# A nanobody against a DUF4467 domain-containing protein from Bacteroidota

Target sequence: MKIRFIFLFLIFFGLLSCNNKSSTEIYELVKQTEKIQIVFNTRLDKYTDITERRDIRKFDDYISEEDTPIYNCGYDGYIIFFGEQGSVRMDFNLSDDCQHVLYIFGDVLQTKKLTPDGLEYLRSLQPK

Starting nanobody, numbered sequentially rather than by an antibody scheme: DVQLVESGGGSVQAGGSLRLSCAASGRAFSLDIFAWFRQAPGKEREFVVAIRRYSGSTSYADSVKGRFTISVDNAKDTVYLQMNSLKPEDTAVYYCAARYAFSSSGPEFKYWGLGTQVTVSS

All structures and binding changes described here were predicted by computation, and none was measured.

## CDR2 against the target's strands

The first round changed the binder's tyrosine 54 to phenylalanine, and predicted binding improved greatly over the starting design. Tyr54 had rested against target Ile80, Phe82, Ser87 and Arg89, and Phe54 kept the same neighbours. The lost hydroxyl had no hydrogen bond to the target, so a plain ring may have suited this partly nonpolar patch better. Binder Phe29, already against target Arg89 and Leu102, also gained contact with Tyr103, Ile104 and Leu109. This variant became the current lead.

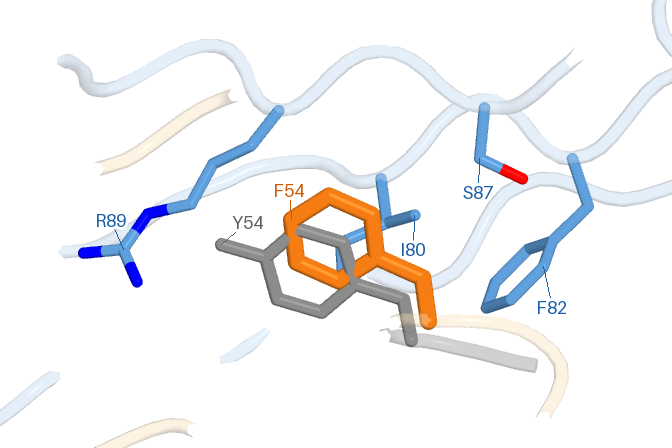
Tyrosine 54 to phenylalanine beside target Ile80, Phe82, Ser87 and Arg89, with the old side chain gray, the new one orange and target residues blue. Only one of the repeated predictions is pictured each time, with dashes for its possible hydrogen bonds; the text goes by what most predictions agree on, which may be fewer bonds.

## CDR3 at the target's Asp107 loop

Changing serine 104 to arginine rendered the binder neither more nor less potent in the model. Ser104 had hydrogen-bonded to target Asp107 through both backbone and side chain. Arg104 kept the backbone bond and traded the other for packing and a hydrogen bond at target Gly106. The exchange appeared to be even, and the lead kept its serine.

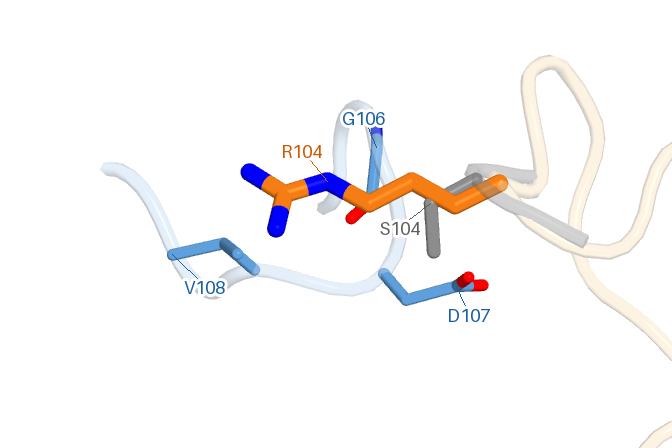
Serine 104 to arginine, with target Gly106, Asp107 and Val108.

Introducing the substitution of serine 103 to lysine sharply decreased predicted affinity. Ser103 had hydrogen-bonded to target Asp107, which Lys103 only grazed despite its complementary charge. Binder Ser104 gained contact with Gly106, but binder Lys110 lost its salt bridge to Asp107, Phe29 left target Leu109, and Phe54 left target Phe82. A short hydroxyl side chain seemed to fit where a long cation did not.

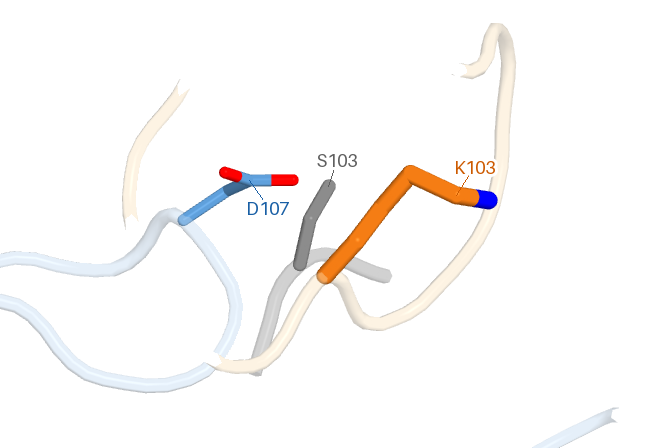
Serine 103 to lysine, with target Asp107.

## Polar residues across the binding loops

With arginine 52 changed to leucine in CDR2, the binder was predicted to underperform the current lead by a wide margin. Arg52 had only brushed target Gly86, yet the variant could not be placed on the target with confidence. So light a contact did not explain the loss.

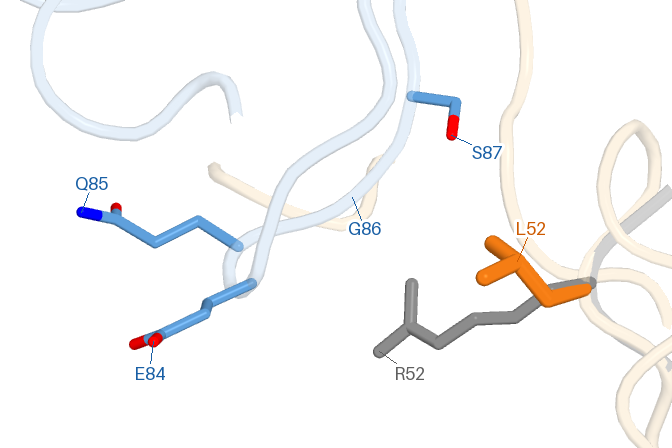
Arginine 52 to leucine, overlaid on the earlier design's pose near target Glu84, Gln85, Gly86 and Ser87.

When arginine 27 to isoleucine was introduced into CDR1, modelled binding was greatly weakened. Arg27 had lain against target Leu109. Isoleucine might seem a natural partner for leucine, but no reliable complex emerged, leaving no new contacts from which to read a cause.

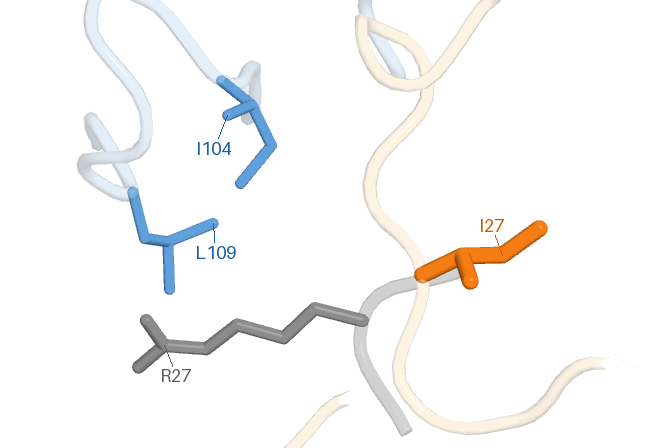
Arginine 27 to isoleucine, overlaid on the earlier design's pose near target Ile104 and Leu109.

The next round took serine 103 to histidine, and predicted binding deteriorated relative to the current lead. His103 made only glancing contact with target Gly106 and Asp107. Binder Phe102 gained a backbone hydrogen bond to Asp107, but the serine's bond and the salt bridge from binder Lys110 both disappeared. Both larger replacements had now cost these same interactions, suggesting that Ser103 helped organize the polar contacts around Asp107.

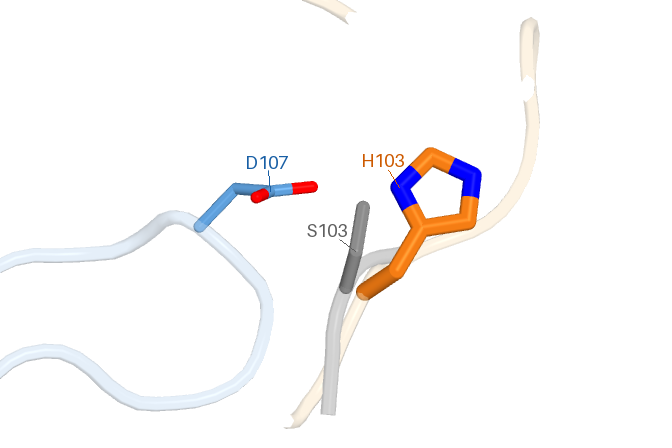
Serine 103 to histidine, with target Asp107.

Changing aspartate 32 to asparagine in CDR1 made the binder much less potent in the prediction. Asp32 had sat against target Gly86 and Ser87 and hydrogen-bonded to the Ser87 backbone, whereas the variant had no dependable binding mode. Asparagine is nearly the same size, so the carboxylate's charge or its ability to accept hydrogen bonds probably mattered.

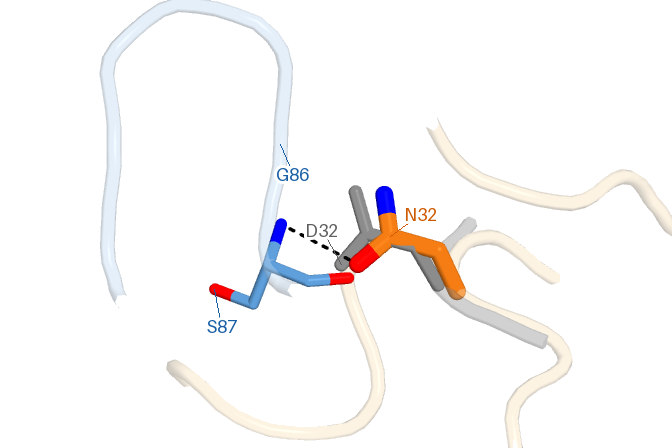
Aspartate 32 to asparagine, with target Gly86 and Ser87.

Substituting serine 55 to glycine in CDR2 decreased computed affinity. Both residues lay at the fringe of target Phe82, but in the variant binder Asp32 no longer packed against target Ser87. Glycine lacks a beta carbon and may have loosened the loop, with effects beyond its own position.

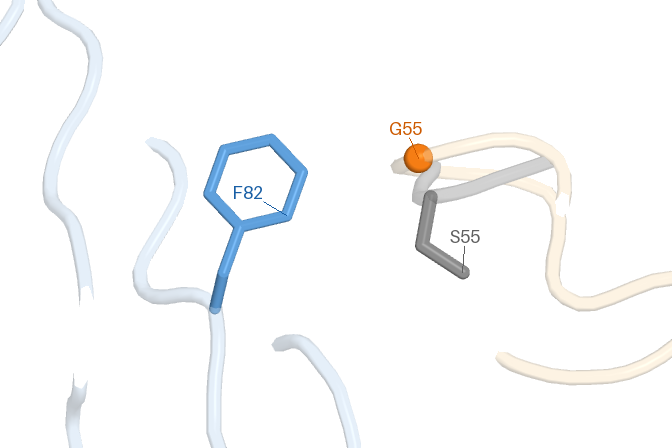
Serine 55 to glycine, with target Phe82.

With arginine 27 changed to asparagine and phenylalanine 29 to leucine, the binder fell far short of the current lead in predicted binding. Arg27 had touched target Leu109, while Phe29 had spanned target Arg89, Leu102, Tyr103, Ile104 and Leu109. The variant's position on the target was uncertain. Losing the broad ring was a plausible cause, but the effects of the two substitutions could not be separated.

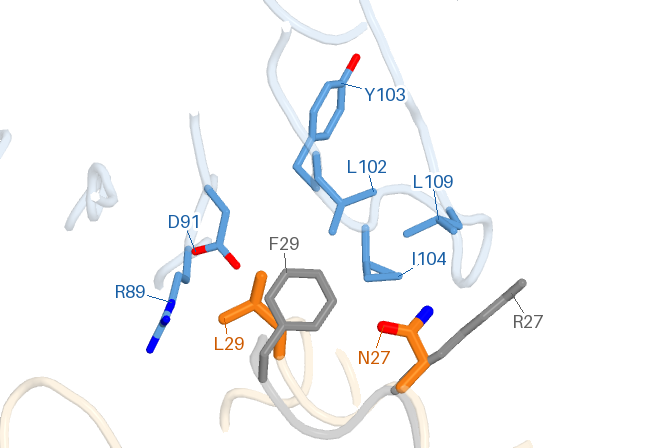
Arginine 27 to asparagine and phenylalanine 29 to leucine, overlaid on the earlier design's pose near target Arg89, Asp91, Leu102, Tyr103, Ile104 and Leu109.

## The body of CDR1

When isoleucine 33 to arginine was introduced, predicted binding improved. Neither residue made steady contact with the target, so the contacts offered no explanation, although an effect on loop shape or overall charge was conceivable. The variant, carrying Arg33 and Phe54, became the current lead.

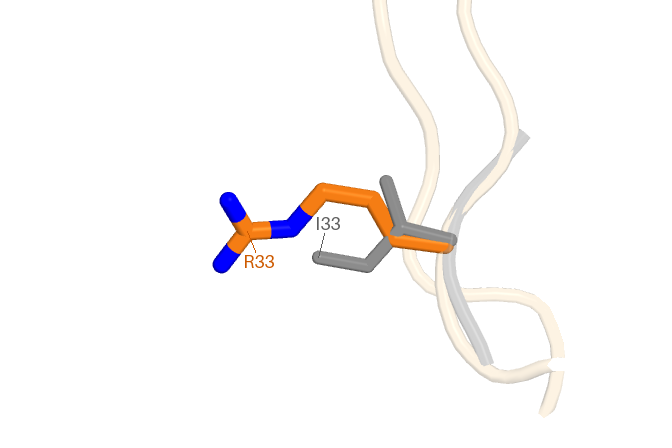
Isoleucine 33 to arginine, with no target residue near enough to draw.

The following round changed phenylalanine 29 to tyrosine, and modelled binding deteriorated severely. Tyr29 kept contact with target Arg89 but lost Leu102, Tyr103, Ile104 and Leu109. Binder Ser30 also lost its hydrogen bond to the Arg89 backbone and its contact with Ile104. The largely hydrophobic site apparently could not accommodate the added hydroxyl, echoing the preference at binder position 54.

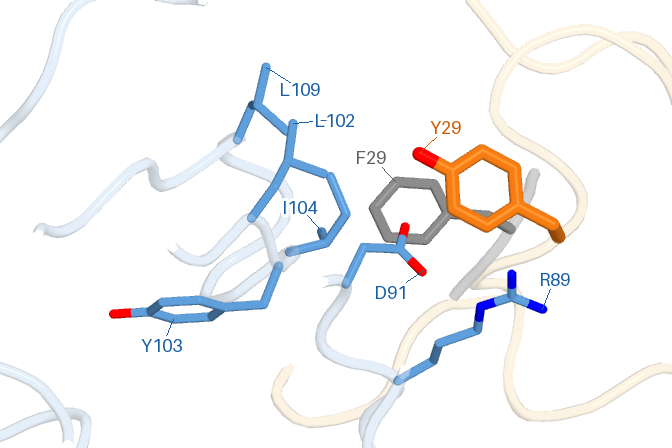
Phenylalanine 29 to tyrosine, with target Arg89, Asp91, Leu102, Tyr103, Ile104 and Leu109.

Changing aspartate 32 to arginine left the binder far less potent in the model. The lead's Asp32 had held target Gly86 and Ser87, and the variant yielded no trustworthy complex. With both a neutral amide and a long cation disfavored, this position appeared to need a compact, negatively charged acceptor for the Ser87 backbone.

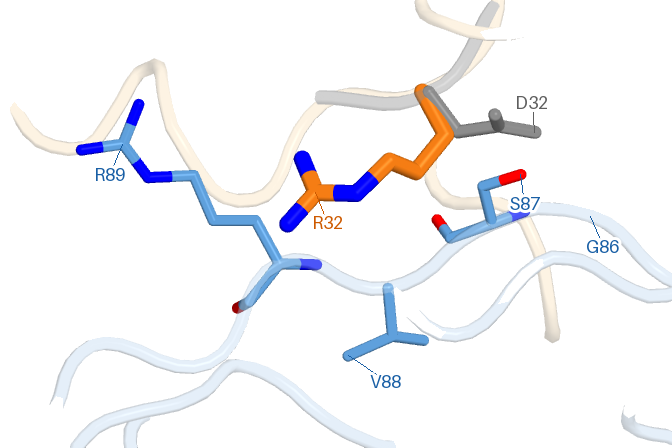
Aspartate 32 to arginine, overlaid on the earlier design's pose near target Gly86, Ser87, Val88 and Arg89.

Introducing serine 30 to isoleucine greatly decreased predicted affinity. Ile30 still touched target Ile104 but lacked the serine's hydrogen bond to the target Arg89 backbone. Binder Phe29 came away from target Tyr103, Ile104 and Leu109, and a new hydrogen bond from binder Tyr100 to target Asp107 did not compensate. The small polar residue probably helped seat the neighbouring ring.

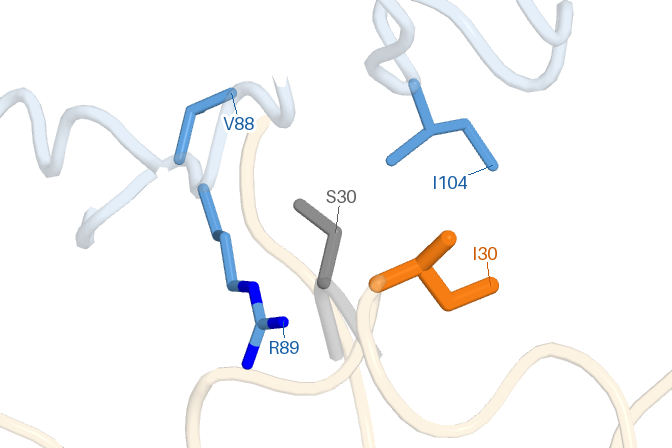
Serine 30 to isoleucine, with target Val88, Arg89 and Ile104.

## The rim of the interface

With arginine 52 changed to lysine, the binder was predicted to underperform the current lead. Arg52 had skimmed target Glu84, Gln85 and Gly86, while Lys52 made no consistent contact. The loss was milder than with leucine, though on a different lead. Positive charge near Glu84 may have helped, with arginine's reach or shape adding something that lysine lacked.

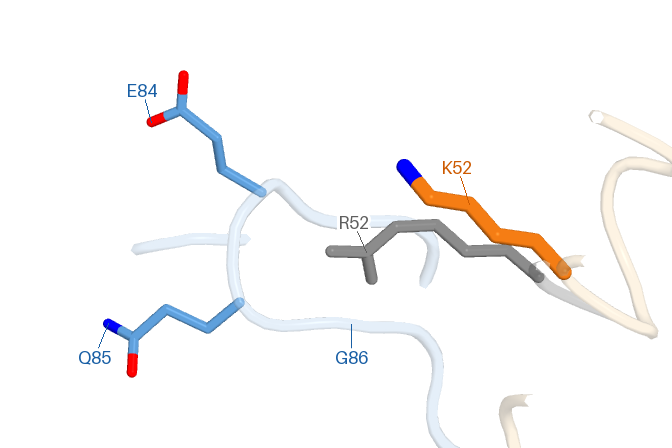
Arginine 52 to lysine, with target Glu84, Gln85 and Gly86.

When arginine 27 to valine was introduced, computed binding was left essentially unchanged. Val27 met target Ile104 instead of Leu109, and binder Phe29 gained contact with target Asp91. Positive charge was therefore apparently not essential here. The contacts did not reveal why valine was tolerated when isoleucine, on an earlier lead, had not been. The current lead stood.

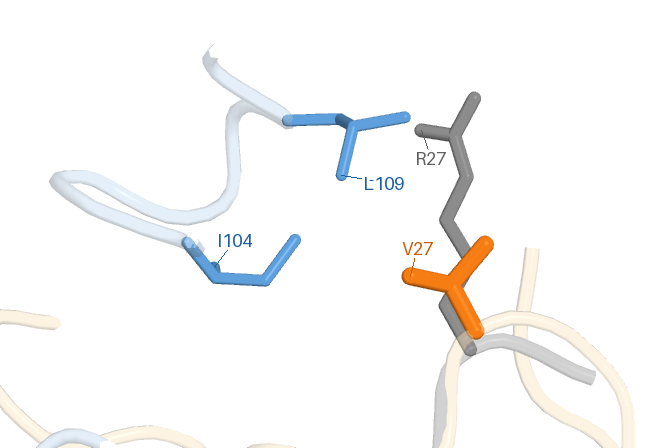
Arginine 27 to valine, with target Ile104 and Leu109.

The next round combined arginine 27 to lysine with serine 55 to alanine, and predicted binding improved over the current lead. Lys27 kept the contact with target Leu109 and added Ile104, plausibly through its flexible hydrocarbon stem. Ala55, like the serine, only skirted target Phe82, and it retained the beta carbon that glycine had lacked. Neither substitution was tested alone, so the gain belonged to the pair, and both were carried forward.

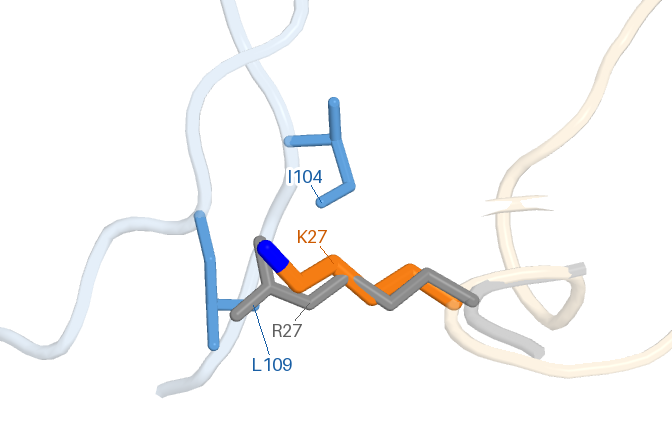
Arginine 27 to lysine, with target Ile104 and Leu109.

## The assembled interface

The best design carried Lys27, Arg33, Phe54 and Ala55. It was predicted to bind far better than the starting nanobody, with a confidently modelled interface.

Final sequence: DVQLVESGGGSVQAGGSLRLSCAASGKAFSLDRFAWFRQAPGKEREFVVAIRRFAGSTSYADSVKGRFTISVDNAKDTVYLQMNSLKPEDTAVYYCAARYAFSSSGPEFKYWGLGTQVTVSS

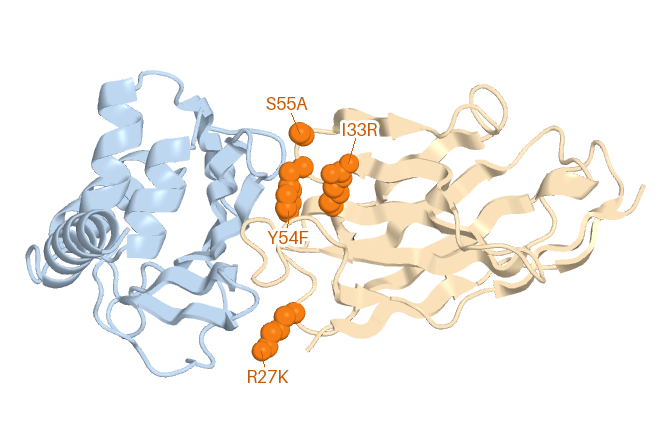
The final complex, with the target pale blue, the binder pale orange and side chains that differ from the start as orange spheres.

## What the target wants from a binder

The predictions favored phenylalanine over tyrosine on two patches of the target's strands: binder Phe29 against Arg89, Leu102, Tyr103, Ile104 and Leu109, and binder Phe54 against Ile80, Ser87 and Arg89. Binder Phe102 also made broad contact, with target Leu29, Gln32, Gln85, Val88 and Phe105, but neither it nor the adjacent Tyr100 and Ala101 was varied.

Around these rings, the predictions favored small hydrogen-bonding side chains: binder Ser30 at the target's Arg89 backbone, Asp32 at its Ser87 backbone, and Ser103 at its Asp107, which binder Ser104 and Lys110 also engaged. Larger residues at binder positions 30, 32 and 103 were disfavored, as was neutralizing Asp32, whereas position 104 tolerated arginine.

At the binder's periphery, the predictions favored arginine at 33 and 52, despite little or no contact, and lysine at 27 together with alanine at 55. They argued against isoleucine at 27, leucine or lysine at 52, and glycine at 55.